# A minibinder for the helical face of an acyltransferase

A helical protein surface that mixes greasy side chains with amides and charges poses a chemical problem: a binder must shield the nonpolar parts from water without stranding polar groups. Such a surface was the site here, on acyl-[acyl-carrier-protein]--UDP-N-acetylglucosamine O-acyltransferase from Pseudomonadota. All structures and binding changes described were computational predictions, and none was observed experimentally.

Target sequence: MPHIGADVKLNDPAFVHDSALLFGKVTVGKGASIWPYVVTRAEIHEIVIGERTNVQDHVMIHVGYTTPTIIGKDCSITHRVVLQGCEIGDRVLIGIGATIMDGAKIGSNSIVAGHSIVTEGSVFPENSIIAGSPAKLVKTVDNSAANLMNAQFYHLNAKNYADGIERLTPENVSALQTKN

Starting 94-residue binder: GDEEEEEAFKLFVAIANLMRNLMRNVVEEAKDDPDYDLDNVYDQLETFLDNFLDELIDQLSEAYGVSDEVIDRMRDEKDKVLEEAREKFEEIAQ

Here is the predicted structure of the unmutated complex.
Amino acid sequence: MPHIGADVKLNDPAFVHDSALLFGKVTVGKGASIWPYVVTRAEIHEIVIGERTNVQDHVMIHVGYTTPTIIGKDCSITHRVVLQGCEIGDRVLIGIGATIMDGAKIGSNSIVAGHSIVTEGSVFPENSIIAGSPAKLVKTVDNSAANLMNAQFYHLNAKNYADGIERLTPENVSALQTKN
Amino acid sequence: GDEEEEEAFKLFVAIANLMRNLMRNVVEEAKDDPDYDLDNVYDQLETFLDNFLDELIDQLSEAYGVSDEVIDRMRDEKDKVLEEAREKFEEIAQ
Repeated sequence: MPHIGADVKLNDPAFVHDSALLFGKVTVGKGASIWPYVVTRAEIHEIVIGERTNVQDHVMIHVGYTTPTIIGKDCSITHRVVLQGCEIGDRVLIGIGATIMDGAKIGSNSIVAGHSIVTEGSVFPENSIIAGSPAKLVKTVDNSAANLMNAQFYHLNAKNYADGIERLTPENVSALQTKN
Repeated sequence: GDEEEEEAFKLFVAIANLMRNLMRNVVEEAKDDPDYDLDNVYDQLETFLDNFLDELIDQLSEAYGVSDEVIDRMRDEKDKVLEEAREKFEEIAQ
């Protein structure tokens, strides 16, 4: 059974896996998805997960002493990411295993490369490709199309998982075309 | 062999249709949302889809060693998917 604490607000998410442990003041936006073994802890401040944002397997989200954790809409917070006390804009992809620390700000349409460490207070503008440990701006590129497609894949797959469908086949992909 | 080539083609079709559906859903969600410029969103998605499907043909062709005939079938399917995506966008944008 998932743990959905008393201060958690679920605003019609697409999917919250049974292994999720959501503690503290957490808002999960419409169409968002929470995948296996996600843990949130907001004993102070708050955690906001925007609309249609996917929070993938084994992600840990905590708050900072002075900062909430705010994630915009249509983001992909991928496997084993750690977020603490940071602000993430819209349509951002945080690569597998990256760490985003207190006070960091990641602008919309950005990608943080896998296994990067975005250090405390780092500020990256929109349309950034960010990589390294410590992370640096690598390139300015509008990543919105790729990031939206990835977020939408997880959104549709979340609906499948909520319906007990855990494998894509040519047949059930064709069924995804039911809406004009 | 022939089984591998047919599997590659089926996988291409499935992924292409999935990507078209994702694109449609993004456009549907953005339609009346003032945070999104619908035409700009569509233009970027169409360019992304076109490039993605070209790369997918290359990757599957290398992975499965497919014939030129199967590559041509994949290209025909790509053109069909892009045309259908455009038609759906025009319906949504009305």

Each trial made replacements in the best binder so far, the current lead, and was compared with it.

## Helix 1 and its neighbor, helix 2

Trial 1 changed Asn21 to Met and Leu22 to His. Asn21 had grazed target Gln177, while Leu22 lay against target Gln152, Phe153 and Leu156. In silico, affinity declined relative to the starting design, which was kept. No reliable binding arrangement emerged. A polar imidazole may have suited that largely nonpolar patch poorly, though the replacements were not tested separately.

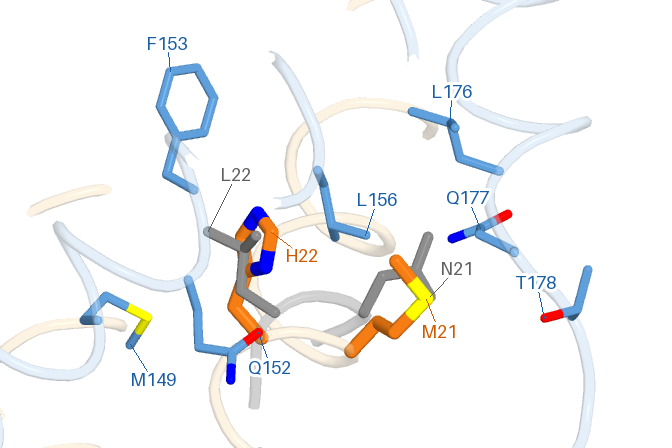
Leu22 to His and Asn21 to Met near target Gln152, Phe153, Leu156 and Gln177, with old side chains gray, new ones orange and target residues blue. Only one of the repeated predictions is pictured each time, with dashes for its possible hydrogen bonds; the discussion ignores those that don't recur across predictions.

Trial 2 changed Lys10, which had no consistent target contact, to Arg, and Val26, which touched target Leu148, to Ile. Predicted binding seemed stronger, and this variant became the current lead. Arg10 met target Pro170 and formed a salt bridge with Glu171, while Ile26 extended its reach to target Met149 and Gln152. Binder Gln44 also gained a hydrogen bond to the backbone of target Ala145. Either replacement could have contributed.

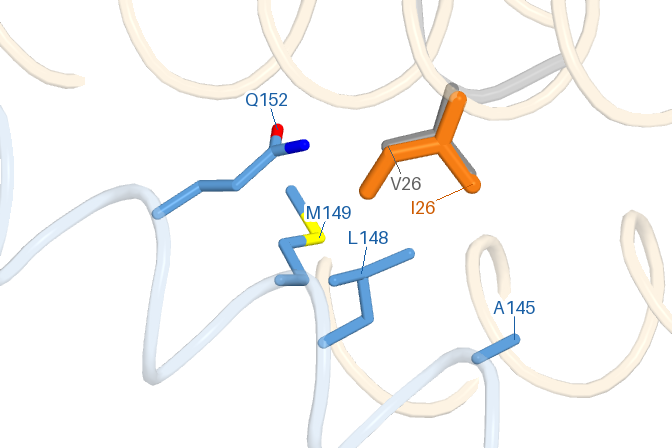
Val26 to Ile beside target Leu148, Met149 and Gln152, with the old binder laid onto the new pose.

Trial 3 changed Leu11 to Met and, in helix 2, Phe48 to His. Leu11 had rested on target Leu168, Thr169 and Pro170, and Phe48 on target Ala146 and Met149. Modelled affinity was neither raised nor lowered, so the current lead stayed. The binder shifted: Met11 disengaged and Arg10 lost its salt bridge, while His48 added target Ala145 and binder Leu22, Asn25 and Glu29 gained contacts. Gains and losses may have cancelled.

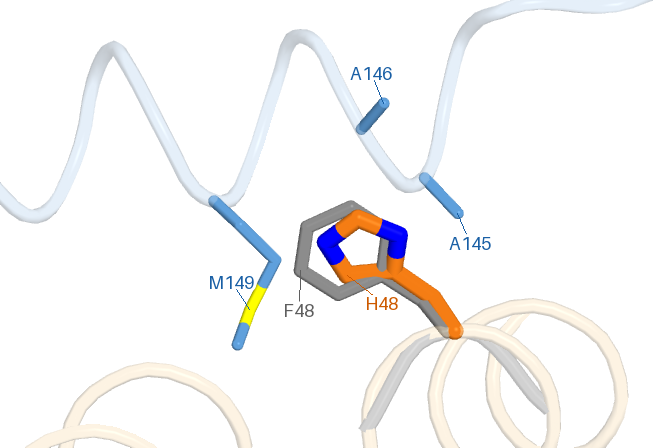
Phe48 to His beside target Ala145, Ala146 and Met149, with the old binder laid onto the new pose.

## The polar edges

Trial 4 changed Val27 to Ala and the loop residue Tyr36 to Lys. Val27 had no stable target contact, and Tyr36 only brushed target Arg91 and Ser144. Association was predicted to be favored over the current lead, and both replacements were carried forward. Lys36 formed a salt bridge with target Asp142 and a hydrogen bond with Ser144, whereas Ala27 made no lasting contact. The flexible, charged lysine was the likelier contributor, but its effect was not isolated.

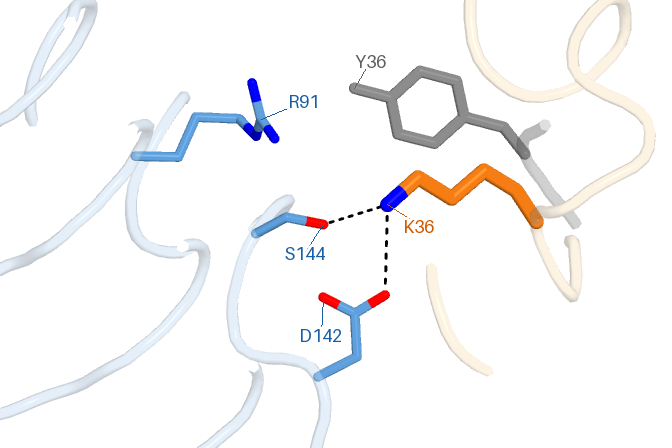
Tyr36 to Lys near target Arg91, Asp142 and Ser144.

Trial 5 changed Glu7 to Trp. The glutamate had touched target Pro170 and sat near the similarly charged target Glu171. The interaction was expected to be essentially unaffected, and Glu7 was retained. Trp7 lay against target Thr169 and Pro170, and binder Ala14 and Leu18 gained contacts with target Gln177 and Leu176, respectively. These contacts did not explain the lack of benefit.

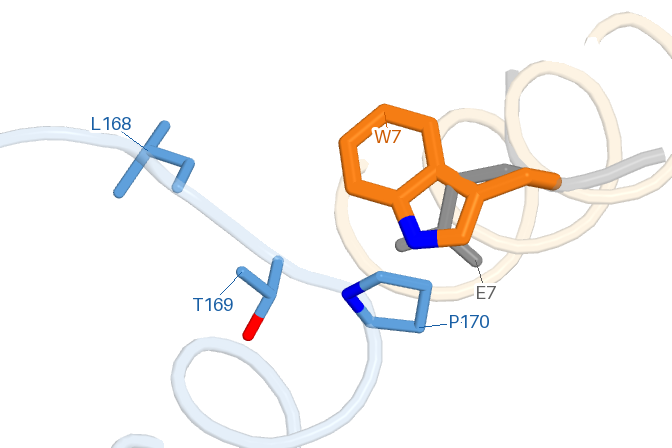
Glu7 to Trp beside target Leu168, Thr169 and Pro170.

## The middle of helix 1

Trial 6 changed Ile15, which touched target Val173, to Leu. The computed result was an improvement, and Leu15 joined the current lead. It reached target Phe153 as well as Val173, and binder Asn40 gained a hydrogen bond to the backbone of target Asp142. Leucine branches farther from the backbone than isoleucine, which probably suited both the helix and this nonpolar space.

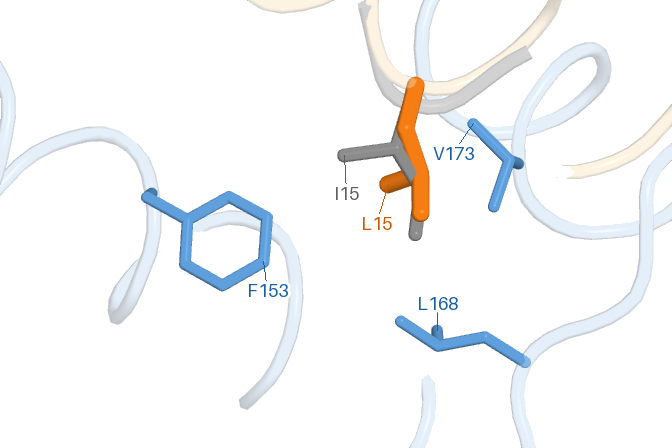
Ile15 to Leu among target Phe153, Leu168 and Val173.

Trial 7 changed that Leu15, seated against target Phe153 and Val173, to Phe. In silico, affinity fell, and the leucine stayed. Phe15 additionally reached target Leu168, and binder Leu18 gained target Leu176. However, binder Leu11 lost target Leu168 and binder Leu22 lost target Gln152. The larger, rigid ring apparently disturbed its neighbors' fit.

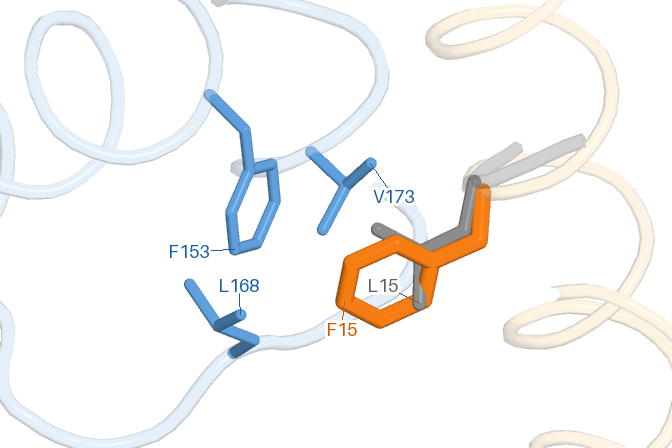
Leu15 to Phe among target Phe153, Leu168 and Val173.

Trial 8 changed Leu18 to Ile, Leu22 to Ala and Ile26 to Lys. Together, the original residues had covered target Ala145, Leu148, Met149, Gln152, Phe153, Leu156, Val173 and Gln177. Predicted binding was far weaker, and the variant was dropped. It could not be placed on the target with confidence. Reshaping, shortening and charging three successive helical turns probably dismantled the nonpolar face, although no single replacement could be blamed.

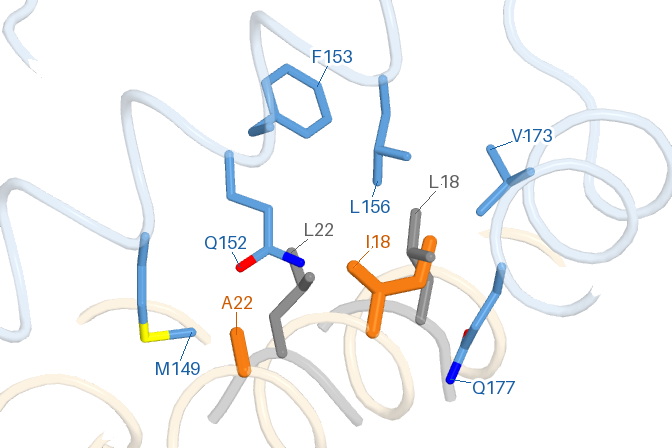
Leu18 to Ile and Leu22 to Ala near target Gln152, Phe153, Leu156 and Val173.

Trial 9 changed Met19, which lay across target Met149 and Phe153, to Asp. Modelled affinity was lowered, so Met19 was kept. Asp19 touched only Met149; binder Leu22 gained that residue too, while binder Phe48 lost target Asn150. A short carboxylate likely covered less nonpolar surface and was costly to strip of water.

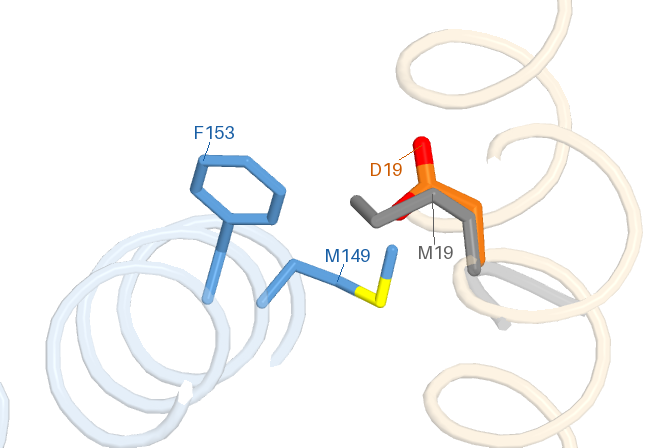
Met19 to Asp beside target Met149 and Phe153.

Trial 10 changed Arg20, which had no persistent target contact, to Phe. Computed association was favored over the current lead, and Phe20 was adopted. It made no persistent target contact either, so the interface offered no explanation.

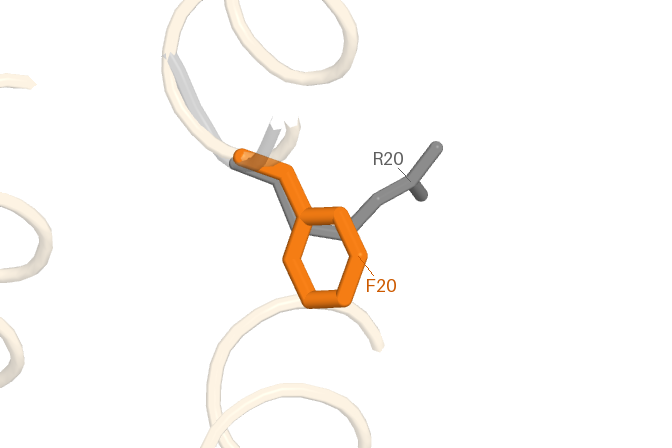
Arg20 to Phe, with no target residue close enough to be drawn.

## The rim near target Glu171 and sites beyond

Trial 11 changed Arg10 back to Lys, Met23 to Ala and, in helix 3, Met74 to Ile. Arg10 had engaged target Pro170 and Glu171, Met23 had touched target Met149, and Met74 had no regular target contact. Binding was expected to benefit, and all three replacements entered the current lead. Lys10 kept Pro170 but lacked the salt bridge, Ala23 still touched Met149, and Ile74 stayed off the interface. The contacts did not account for the gain.

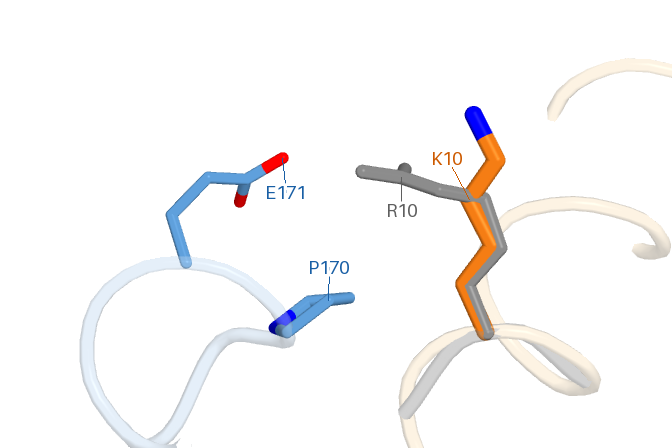
Arg10 to Lys beside target Pro170 and Glu171.

Trial 12 changed Lys10, resting on target Pro170, to Arg again, and the noncontacting loop residue Val66 to Leu. The predicted result was neutral, and neither replacement was kept. Arg10 restored the salt bridge with target Glu171, while Leu66 did not engage the target. Together with trial 11, this suggested that the salt bridge added little, perhaps because water competed for both charges.

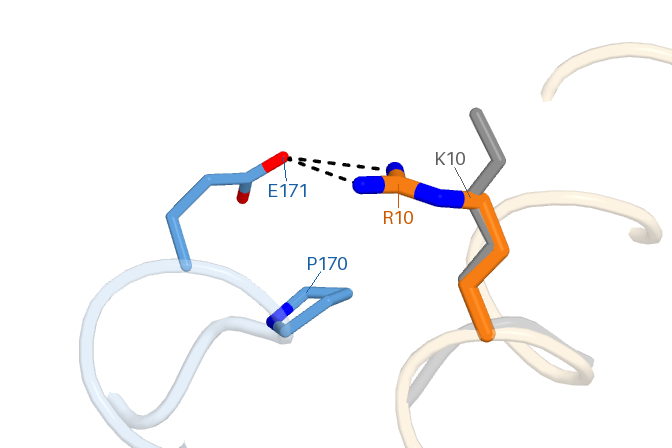
Lys10 to Arg beside target Pro170 and Glu171.

## Helix 2, the loop and helix 1

Trial 13 changed Phe48 to Tyr. The phenylalanine had contacted target Ala146, Met149 and Asn150. In silico, affinity was on par with the current lead, which kept Phe48. Tyr48 preserved those contacts and hydrogen-bonded to Asn150, while binder Leu49 and Phe52 reached target Met149 and Phe153, respectively. The new bond may merely have replaced bonds to water.

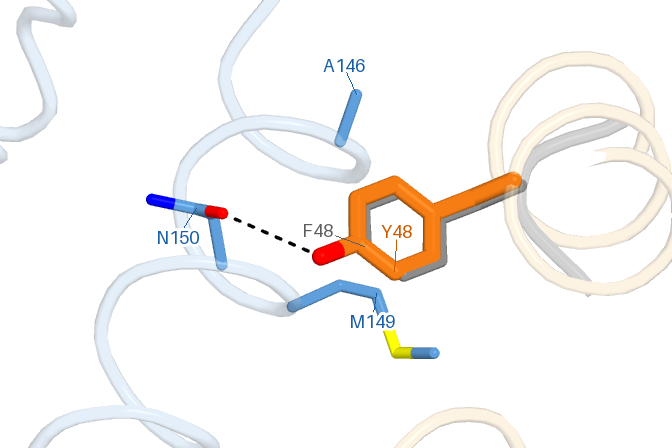
Phe48 to Tyr beside target Ala146, Met149 and Asn150.

Trial 14 changed Lys36 to Leu and Asn40 to Pro. Despite lying near positively charged target Arg91, Lys36 had bonded to target Asp142 and Ser144, and Asn40 had bonded to the Asp142 backbone. Computed binding seemed far weaker, and both replacements were discarded. Neither new residue held the target, and binder Leu11, Ile26 and Phe48 also lost contacts. Removing the hydrogen-bond donors probably released a polar anchor, and proline may also have distorted helix 2.

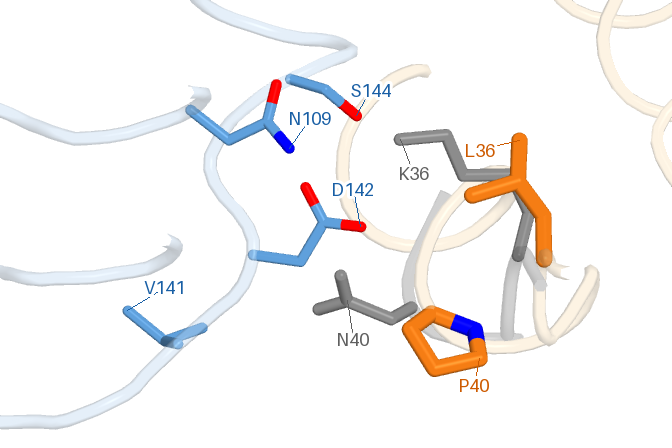
Lys36 to Leu and Asn40 to Pro near target Asn109, Val141, Asp142 and Ser144.

Trial 15 changed Glu7, on target Pro170, to Asp, and Ala23, on target Met149, to Val. Modelled affinity was sharply lowered, leaving the current lead in place. Asp7 only skimmed Pro170. Val23 retained Met149, but binder Met19 lost it and binder Leu22 lost target Phe153. Since position 23 had accommodated the larger methionine, valine's branching near the backbone was a likelier problem than its size. Aspartate, which favors helices less than glutamate, may also have contributed.

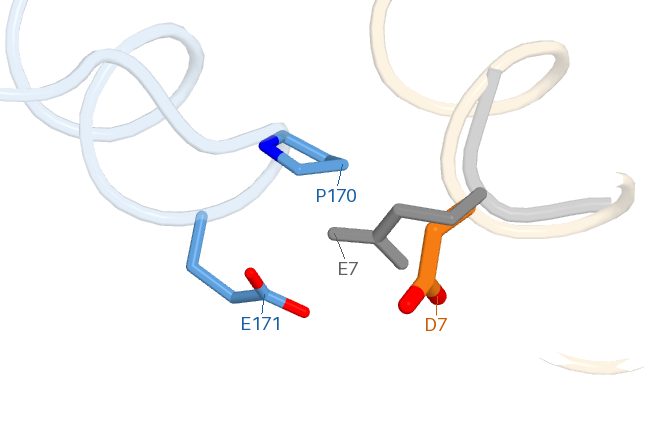
Glu7 to Asp beside target Pro170 and Glu171.

## What the target wants from a binder

The best design came from trial 11. It had a confidently modelled interface and was predicted to bind far better than the start. It carried Ile15 to Leu, Arg20 to Phe, Met23 to Ala, Val26 to Ile, Val27 to Ala, Tyr36 to Lys and Met74 to Ile.

Final sequence: GDEEEEEAFKLFVALANLMFNLARNIAEEAKDDPDKDLDNVYDQLETFLDNFLDELIDQLSEAYGVSDEVIDRIRDEKDKVLEEAREKFEEIAQ

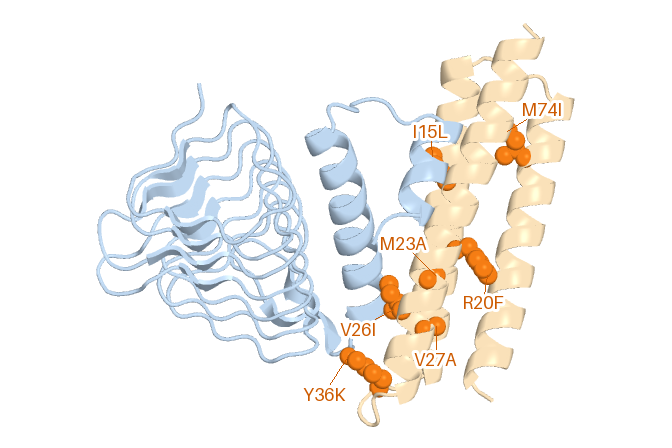
The whole final complex, with the target pale blue, the binder pale orange and side chains that differ from the start as orange spheres.

The predictions favored a continuous nonpolar stripe on helix 1. Binder Leu18, Met19, Leu22 and Ile26 covered the surface around target Met149 and Phe153, while binder Leu11, Ala14 and Leu15 extended it toward target Pro170 and Val173. Position 15 preferred leucine to isoleucine or phenylalanine, and alanine sufficed at 23. In helix 2, Leu45 and Phe48 also met target Met149, with tyrosine an equal alternative at 48.

At the edge, the predictions favored hydrogen-bond donors: binder Lys36 for target Asp142 and Ser144, and binder Asn40 and Gln44 for the nearby target backbone. Added contacts from tryptophan at 7 or arginine at 10 brought no clear benefit. The modelled results argued against polar or charged residues in the stripe, excess bulk at 15, the combination of Asp7 and Val23, and removal of the donors at 36 and 40.